Interviewer: What surface does this minibinder cover?

Designer: A stretch of loops on a pentapeptide repeat-containing protein from Nostoc sphaeroides, where leucines and aromatic side chains lie beside charged ones. All structures and binding outcomes here are computed, not measured.

Interviewer: The target sequence is: MRPHTAFRLCLYSSQKLQGANLVGALLFEVDLSEADLTGVDLTEAHLEKASLQGATLKGASFDSAELLQTNLSGADLTRADLSFTRLKEAIIFDTKFQDACYNRLTKFSQGFDPVSAGMRWIDID

The starting binder is: MEEVTLKLPDGEEVTFVFDDPEVAARFKELAEEYLAQRPDRAGVEIAKTKDGRYLIIFPDRDEQ

Structure prediction before any mutation:
């Protein structure tokens, strides 16, 4: 293992990652609970079984990201872009979705109503 | 527990650990696909989370 690749991500969780470019990142099972990810670009990222519990994700992009079974409890996704996002089986208890965008290809957990959550529909037809 | 060992382009090996075998399999498939598109390690960052797991970051080379 190269020395710089063993860098502890404690710096990530204790640092502001605002606006970070995480496009296509492989974040399987990582713990980003309570991180400040405001405006982060997670386009096409893979977050299966990761924790974003209590994270700040205002204005973040999840365009085409995979969030299968991701813990988003208490997270703030205000104005996030959830176009084409796969949130199947995601945990969304107390999650804020006000003004977040979605389209017909966004996949939500069973029983979730994006309109009641204050999300904005984007017509792609 | 499932372990995935990736061989990097310079021959170095890194072992990643997952709780879910299906997650490990998908990680391995995607990571090997991304690495096959790169002739060296330029732009590949491997970092460790506070819970001891690793992540791979593939920053875009032309979007800074």
């Amino acid at each position: 293992m190269r020395p710089h690749t063993a860098f502890r991500l404690c710096l990530y969780s204790s640092q502001k990652l605002q606006g970070a470019n995480l496009v296509g990142a492989l974040l399987f099972e990582v713990d980003l609970s309570e991180a400040d990810l405001t405006g982060v670009d997670l386009t096409e990222a893979h977050l299966e079984k990761a924790s974003l519990q209590g994270a700040t994700l205002k204005g973040a992009s999840f365009d085409s990201a995979e969030l299968l079974q991701t813990n988003l409890s208490g997270a703030d996704l205000t104005r996030a872009d959830l176009s084409f996002t796969r949130l199947k089986e995601a945990i969304i208890f107390d999650t804020k979705f006000q003004d977040a965008c979605y389209n017909r290809l966004t996949k939500f957990s069973q029983g979730f109503d994006p309109v009641s959550a204050g999300m904005r529909w984007i017509d792609i037809d | 527990m499932e372990e995935v060992t990736l061989k990097l382009p310079d021959g170095e090996e890194v072992t990643f650990v997952f709780d879910d075998p299906e997650v490990a399999a998908r990680f391995k498939e995607l990571a090997e696909e991304y690495l096959a598109q790169r002739p060296d390690r330029a732009g590949v960052e491997i970092a460790k989370t506070k819970d001891g797991r690793y992540l791979i970051i593939f920053p875009d080379r032309d979007e800074q």

How do they meet?

Designer: The binder's first helix covers target L26 and F28, while its third and fourth strands make backbone hydrogen bonds to target L9 and L26. Binder D20, R26 and R53 form salt bridges with target K49, E48 and E29, respectively.

Interviewer: Would K to P at position 50, L to I at 55 and I to Q at 57 be a step backward for this binder?

Designer: No, a predicted step forward, and all three are kept. On the fourth strand, Q57 retains isoleucine's contact with target L22, adds A25, and hydrogen-bonds to the backbone of N21 and V23. An amide plausibly suits that loop backbone, though no change is tested alone. Binder I55 keeps target L27 but loses V30, and loop residue P50 gives up target C10.

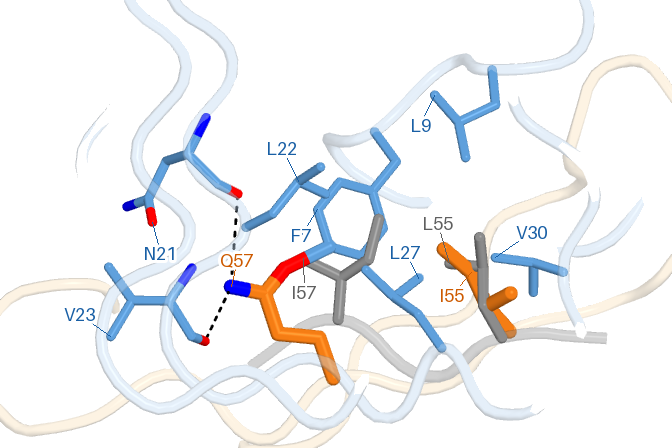
I to Q at position 57 and L to I at 55 near target N21, L22, V23 and L27, with old side chains gray, new ones orange and target residues blue. Here and below, any dashes link polar atoms that lie close in one sampled model; the text goes by what most predictions agree on, which may be fewer bonds.

Interviewer: D to K at position 20, I to W at 46 and D to F at 51 would impair recognition. True?

Designer: True, predicted recognition suffers greatly, and no reliable pose emerges. Binder loop residue D20 pairs with target K49, so lysine may turn attraction into repulsion, but the two bulky additions could also matter.

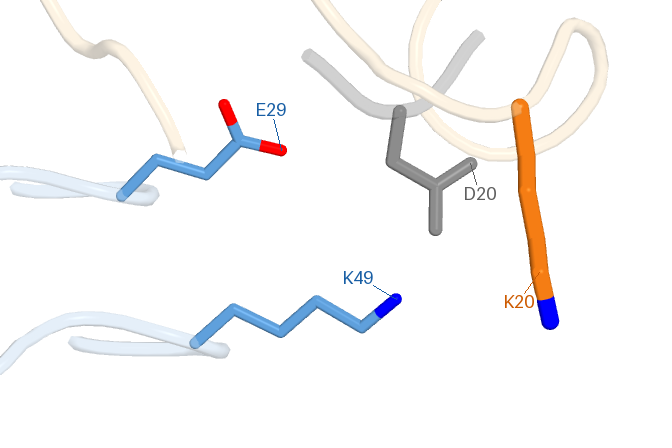
D to K at position 20, overlaid on the earlier pose, with target E29 and K49.

Interviewer: Does the variant with V to F at position 23, A to V at 31, Y to M at 54 and Q to N at 57 bind more tightly than the best design so far?

Designer: No, far less tightly in the prediction, with its placement uncertain. Helix residue V23 fits against target F28, E29, E48 and K49, where phenylalanine may be too large. The shorter N57 might also miss the target backbone.

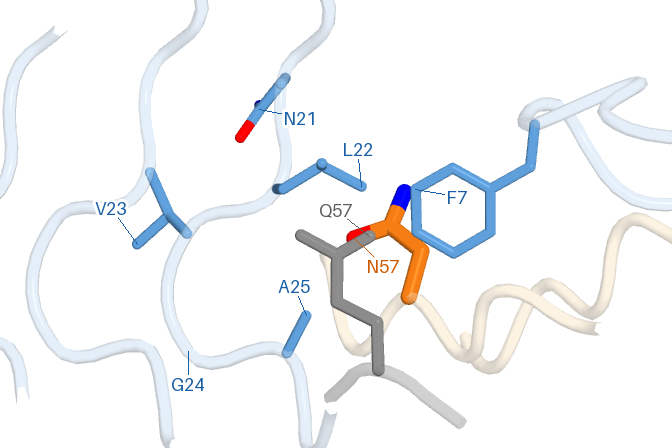
Q to N at position 57, overlaid on the earlier pose, with target N21, L22 and V23.

Interviewer: Would F to W at position 18 be a step backward?

Designer: Yes, predicted binding worsens sharply, leaving no dependable pose. On the binder's second strand, F18 rests against target F28 and E29, and the larger ring probably does not fit.

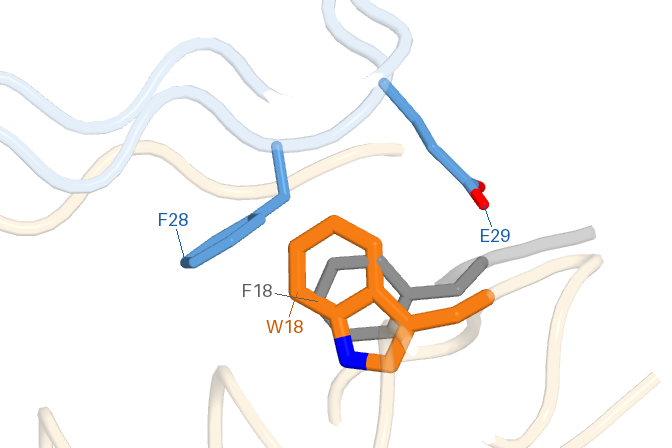
F to W at position 18, with target F28 and E29.

Interviewer: D to S at position 20, Y to W at 54, I to V at 56 and Q to N at 57 would impair recognition. True?

Designer: True, modelled recognition is impaired. The binder shifts, and although W54 reaches target F7, S20 lacks the salt bridge to target K49. The fourth strand also loses its hydrogen bonds to target L26, N21 and V23, which may loosen that edge.

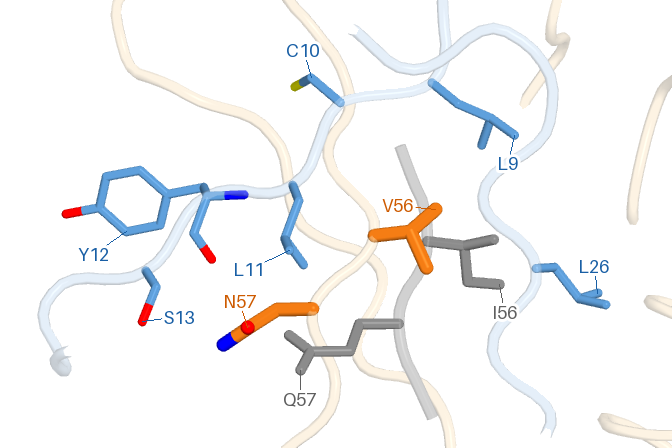
Q to N at position 57 and I to V at 56, with target L9, Y12 and L26.

Interviewer: Does T to M at position 49 give tighter binding?

Designer: Yes, binding is predicted to tighten, and the change carries forward. On the third strand, threonine contacts only target V30, whereas methionine also reaches Y12, L27 and L32. Its long, flexible side chain seems to fill a hydrophobic hollow. The pose adjusts, and binder K48 gains a backbone hydrogen bond with target C10.

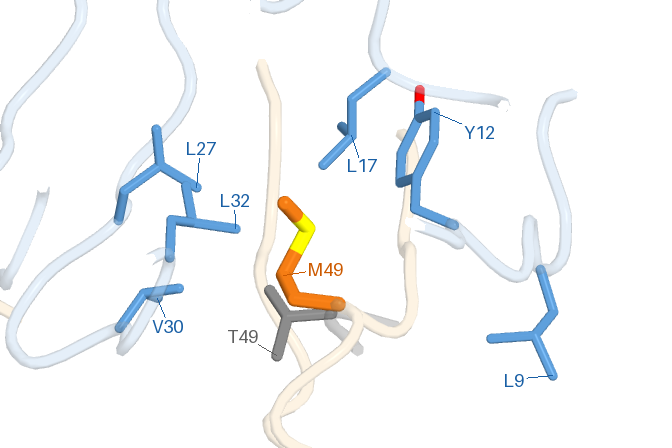
T to M at position 49, with target Y12, L27, V30 and L32.

Interviewer: Would E to Y at position 45, I to F at 46 and K to V at 48 set the binder back?

Designer: Yes, computed binding is far worse. The binder sits differently, with I46's contact to target L9 and K48's backbone bonds to target C10 and Y12 gone. Backbone pairing can apparently depend on the side chains along this third strand.

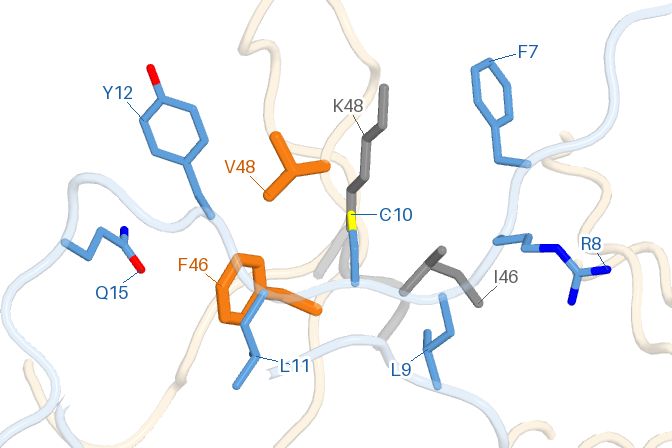
K to V at position 48 and I to F at 46, with target L9, C10 and Y12.

Interviewer: D to P at position 40 would impair recognition. True?

Designer: True, and severely, by prediction. Neither residue at this loop position has a steady target contact, so direct contacts don't explain it. Proline may reshape the loop, since the pose shifts and binder K48 loses its bond to target C10.

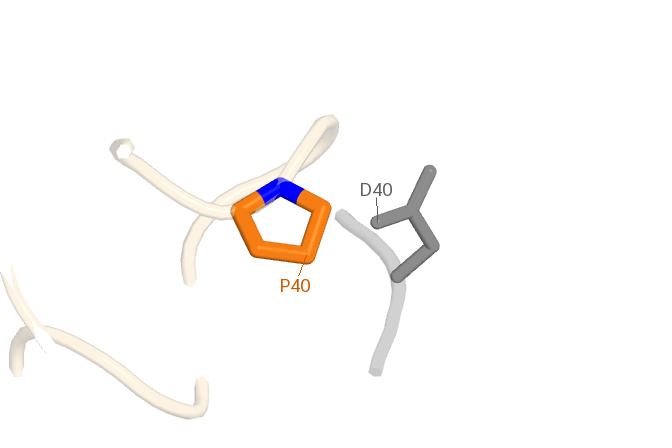
D to P at position 40, with the old binder overlaid on the new pose.

Interviewer: Does the variant with D to I at position 19, V to I at 23 and I to Y at 46 bind more tightly?

Designer: No, it is expected to bind far less tightly. Binder I19 and I23 preserve their predecessors' contacts, but Y46 leaves target L9. As the pose moves, binder M49 loses target L27 and P50 loses target S13 and L17, suggesting a poorly seated third strand.

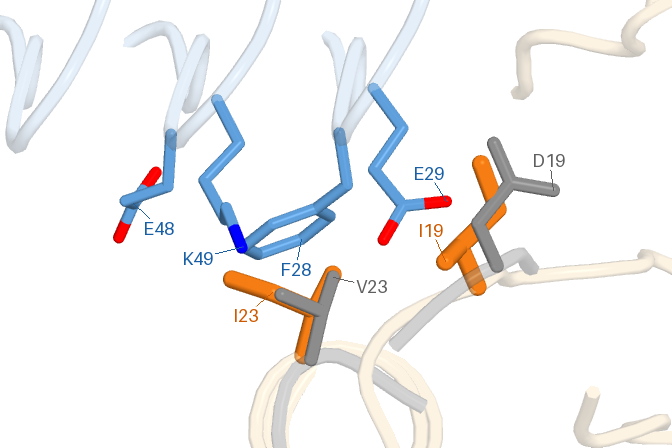
V to I at position 23 and D to I at 19, with target F28, E29 and K49.

Interviewer: Would D to N at position 51 be a step backward?

Designer: Yes, a large one in predicted binding. Binder loop residue D51 hydrogen-bonds to the backbone of target D31, which asparagine only grazes. Binder K48 also loses its bonds to target C10 and Y12. Removing a negative charge beside another looks helpful, but the hydrogen bond may matter more.

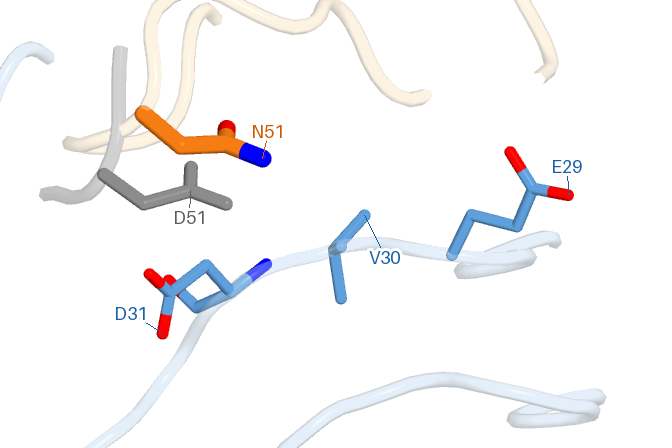
D to N at position 51, with target E29, V30 and D31.

Interviewer: L to Q at position 30, A to G at 31, D to N at 51 and Y to F at 54 would impair recognition. True?

Designer: True, modelled recognition falls steeply, without a trustworthy pose. N51 is already unfavorable alone. In addition, glutamine may cover target L26 and F28 less well than leucine, and glycine can destabilize a helix.

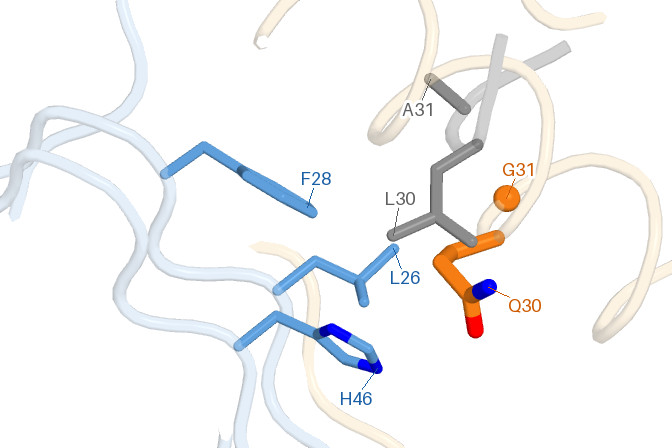
L to Q at position 30 and A to G at 31, with target L26, F28 and H46.

Interviewer: Do R to A at position 41, E to R at 45, Y to I at 54 and Q to R at 57 tighten binding?

Designer: No, predicted binding is much weaker. Binder R57 only brushes target N21, losing glutamine's hydrogen bonds, perhaps because it is too long. In the shifted pose, binder I54 meets target F7 instead of L9, and K48 unpairs from the target backbone.

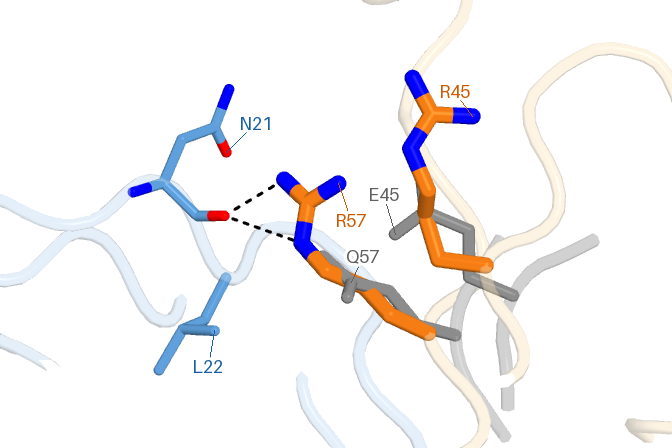
Q to R at position 57 and E to R at 45, with target N21 and L22.

Interviewer: Would D to Q at position 19, F to I at 27, M to F at 49 and I to V at 55 be a step backward?

Designer: Yes, computed binding worsens greatly, and the pose is unresolved. Helix residue F27 covers target L26 and F28, while binder M49 and I55 meet target L27. Their replacements remain hydrophobic, so shape may be the problem.

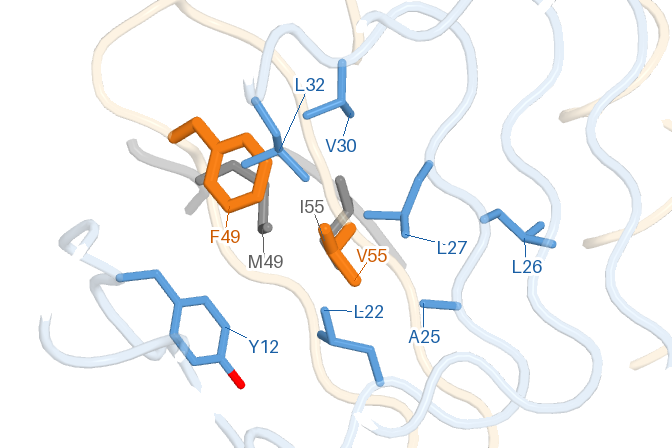
M to F at position 49 and I to V at 55, overlaid on the earlier pose, with target Y12, L27 and V30.

Interviewer: V to S at position 17, F to Y at 27, L to T at 30 and E to R at 45 would impair recognition. True?

Designer: Not true; predicted recognition improves, making this the best design so far. In the helix, Y27 keeps a ring on target L26 and F28, while the smaller T30 holds target L26 and H46 but releases F28. On the strands, S17 skims target E29 and R45 newly reaches target C10. Binder F58 gains a backbone bond with target G24. The added contacts may help, but no single change can take the credit.

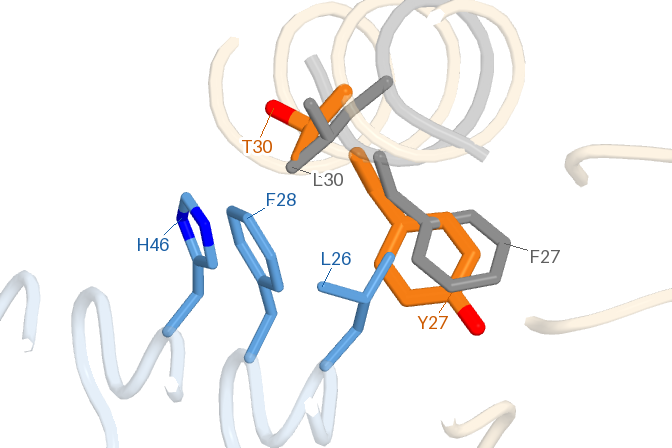
L to T at position 30 and F to Y at 27, with target L26, F28 and H46.

Interviewer: Does the variant with Y to T at position 34, A to I at 47, R to H at 53 and Y to Q at 54 bind more tightly?

Designer: No, far less tightly, as modelled. The pose moves and all four positions lose steady contact. Binder Y34's hydrogen bond to target H46 and R53's salt bridge to target E29 disappear, plausibly because threonine is short and histidine mostly uncharged.

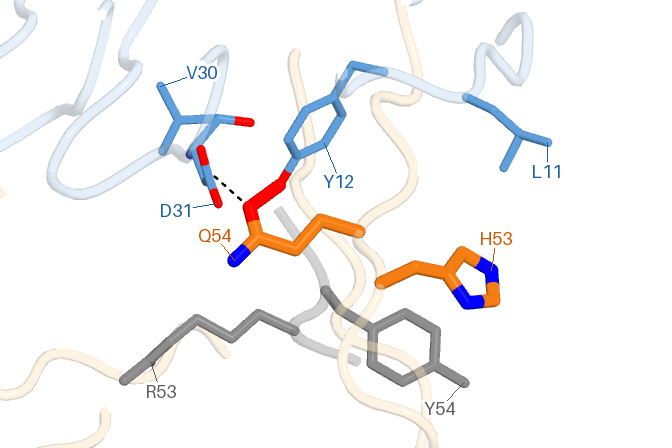
R to H at position 53 and Y to Q at 54, with target Y12, V30 and D31.

Interviewer: Would Y to M at position 27, M to F at 49, P to M at 50 and P to L at 59 be a setback?

Designer: Yes, a major one for predicted binding. The binder shifts, M27 loses target L26, and F49 only skirts the hollow that methionine fills, perhaps being too rigid. Binder M50 touches target L11 and Y12, whereas proline spans Y12, S13, S14, L17 and L32.

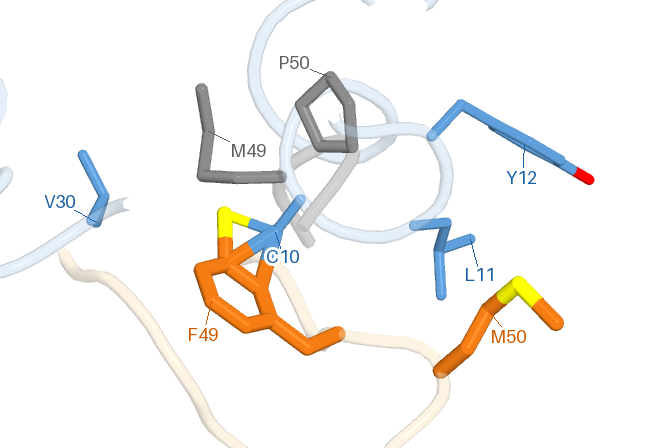
M to F at position 49 and P to M at 50, with target L11, Y12 and V30.

Interviewer: E to I at position 13, T to I at 15, R to F at 26 and A to I at 31 would impair recognition. True?

Designer: True, recognition is predicted to drop sharply, with no reliable placement. Phenylalanine cannot replace helix residue R26's salt bridge to target E48. The other positions have little or no target contact, though their changes could disturb the fold.

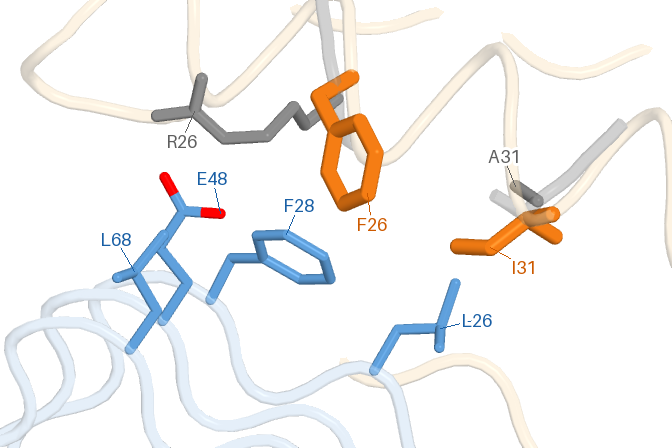
R to F at position 26 and A to I at 31, overlaid on the earlier pose, with target L26, F28 and E48.

Interviewer: Do R to D at position 26, F to M at 58 and E to D at 63 tighten binding?

Designer: No, expected binding is far weaker, and the pose is uncertain. Binder D26 would face target E48 with a like charge, and loop position 58 loses the ring lying against target L26. Either could contribute.

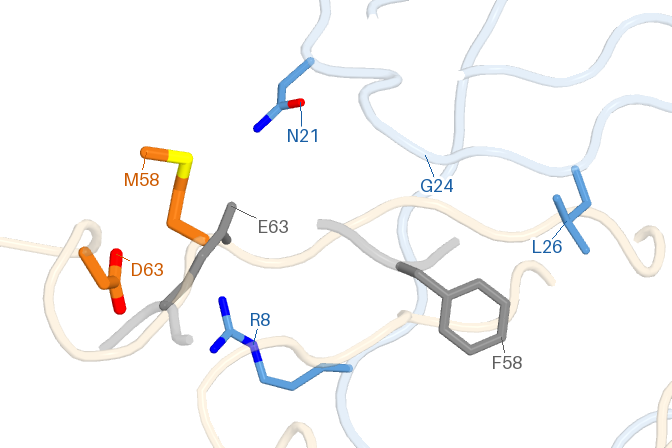
F to M at position 58 and E to D at 63, overlaid on the earlier pose, with target N21, G24 and L26.

Interviewer: Which design is best overall?

Designer: The one carrying S17, Y27, T30, R45, M49, P50, I55 and Q57. It is predicted to bind far better than the start, with a confidently modelled interface.

Its sequence is: MEEVTLKLPDGEEVTFSFDDPEVAARYKETAEEYLAQRPDRAGVRIAKMPDGRYIIQFPDRDEQ

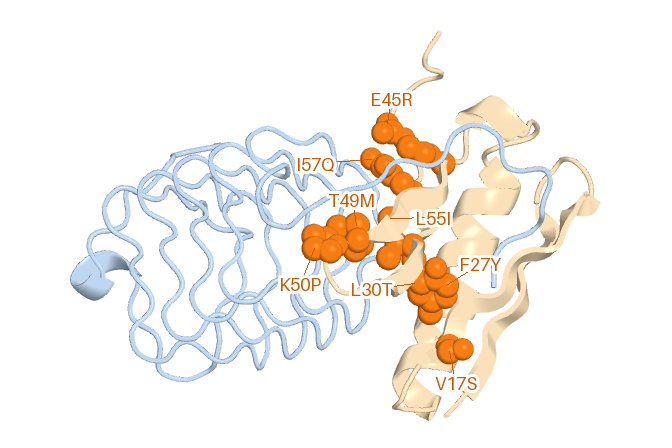
The final complex, with the target pale blue, the binder pale orange and side chains that differ from the start as orange spheres.

Interviewer: What does this target want from a binder?

Designer: The predictions favor closely fitted hydrophobic side chains framed by polar contacts. Single changes give the clearest support: flexible M49 among target Y12, L27, V30 and L32, F18 rather than tryptophan against target F28, and D51 rather than asparagine at the backbone of target D31.

Grouped changes suggest a small V23 and an aromatic residue at 27 over target F28, compact P50, and Q57 reaching the target's loop backbone. The favored designs keep salt bridges from binder D20, R26 and R53 to target K49, E48 and E29, along with backbone pairing through binder positions 48 and 56.

The predictions argue against aromatic rings at binder positions 46 and 49, removing or reversing those paired charges, and proline at 40, even though that position has no steady contact with the target.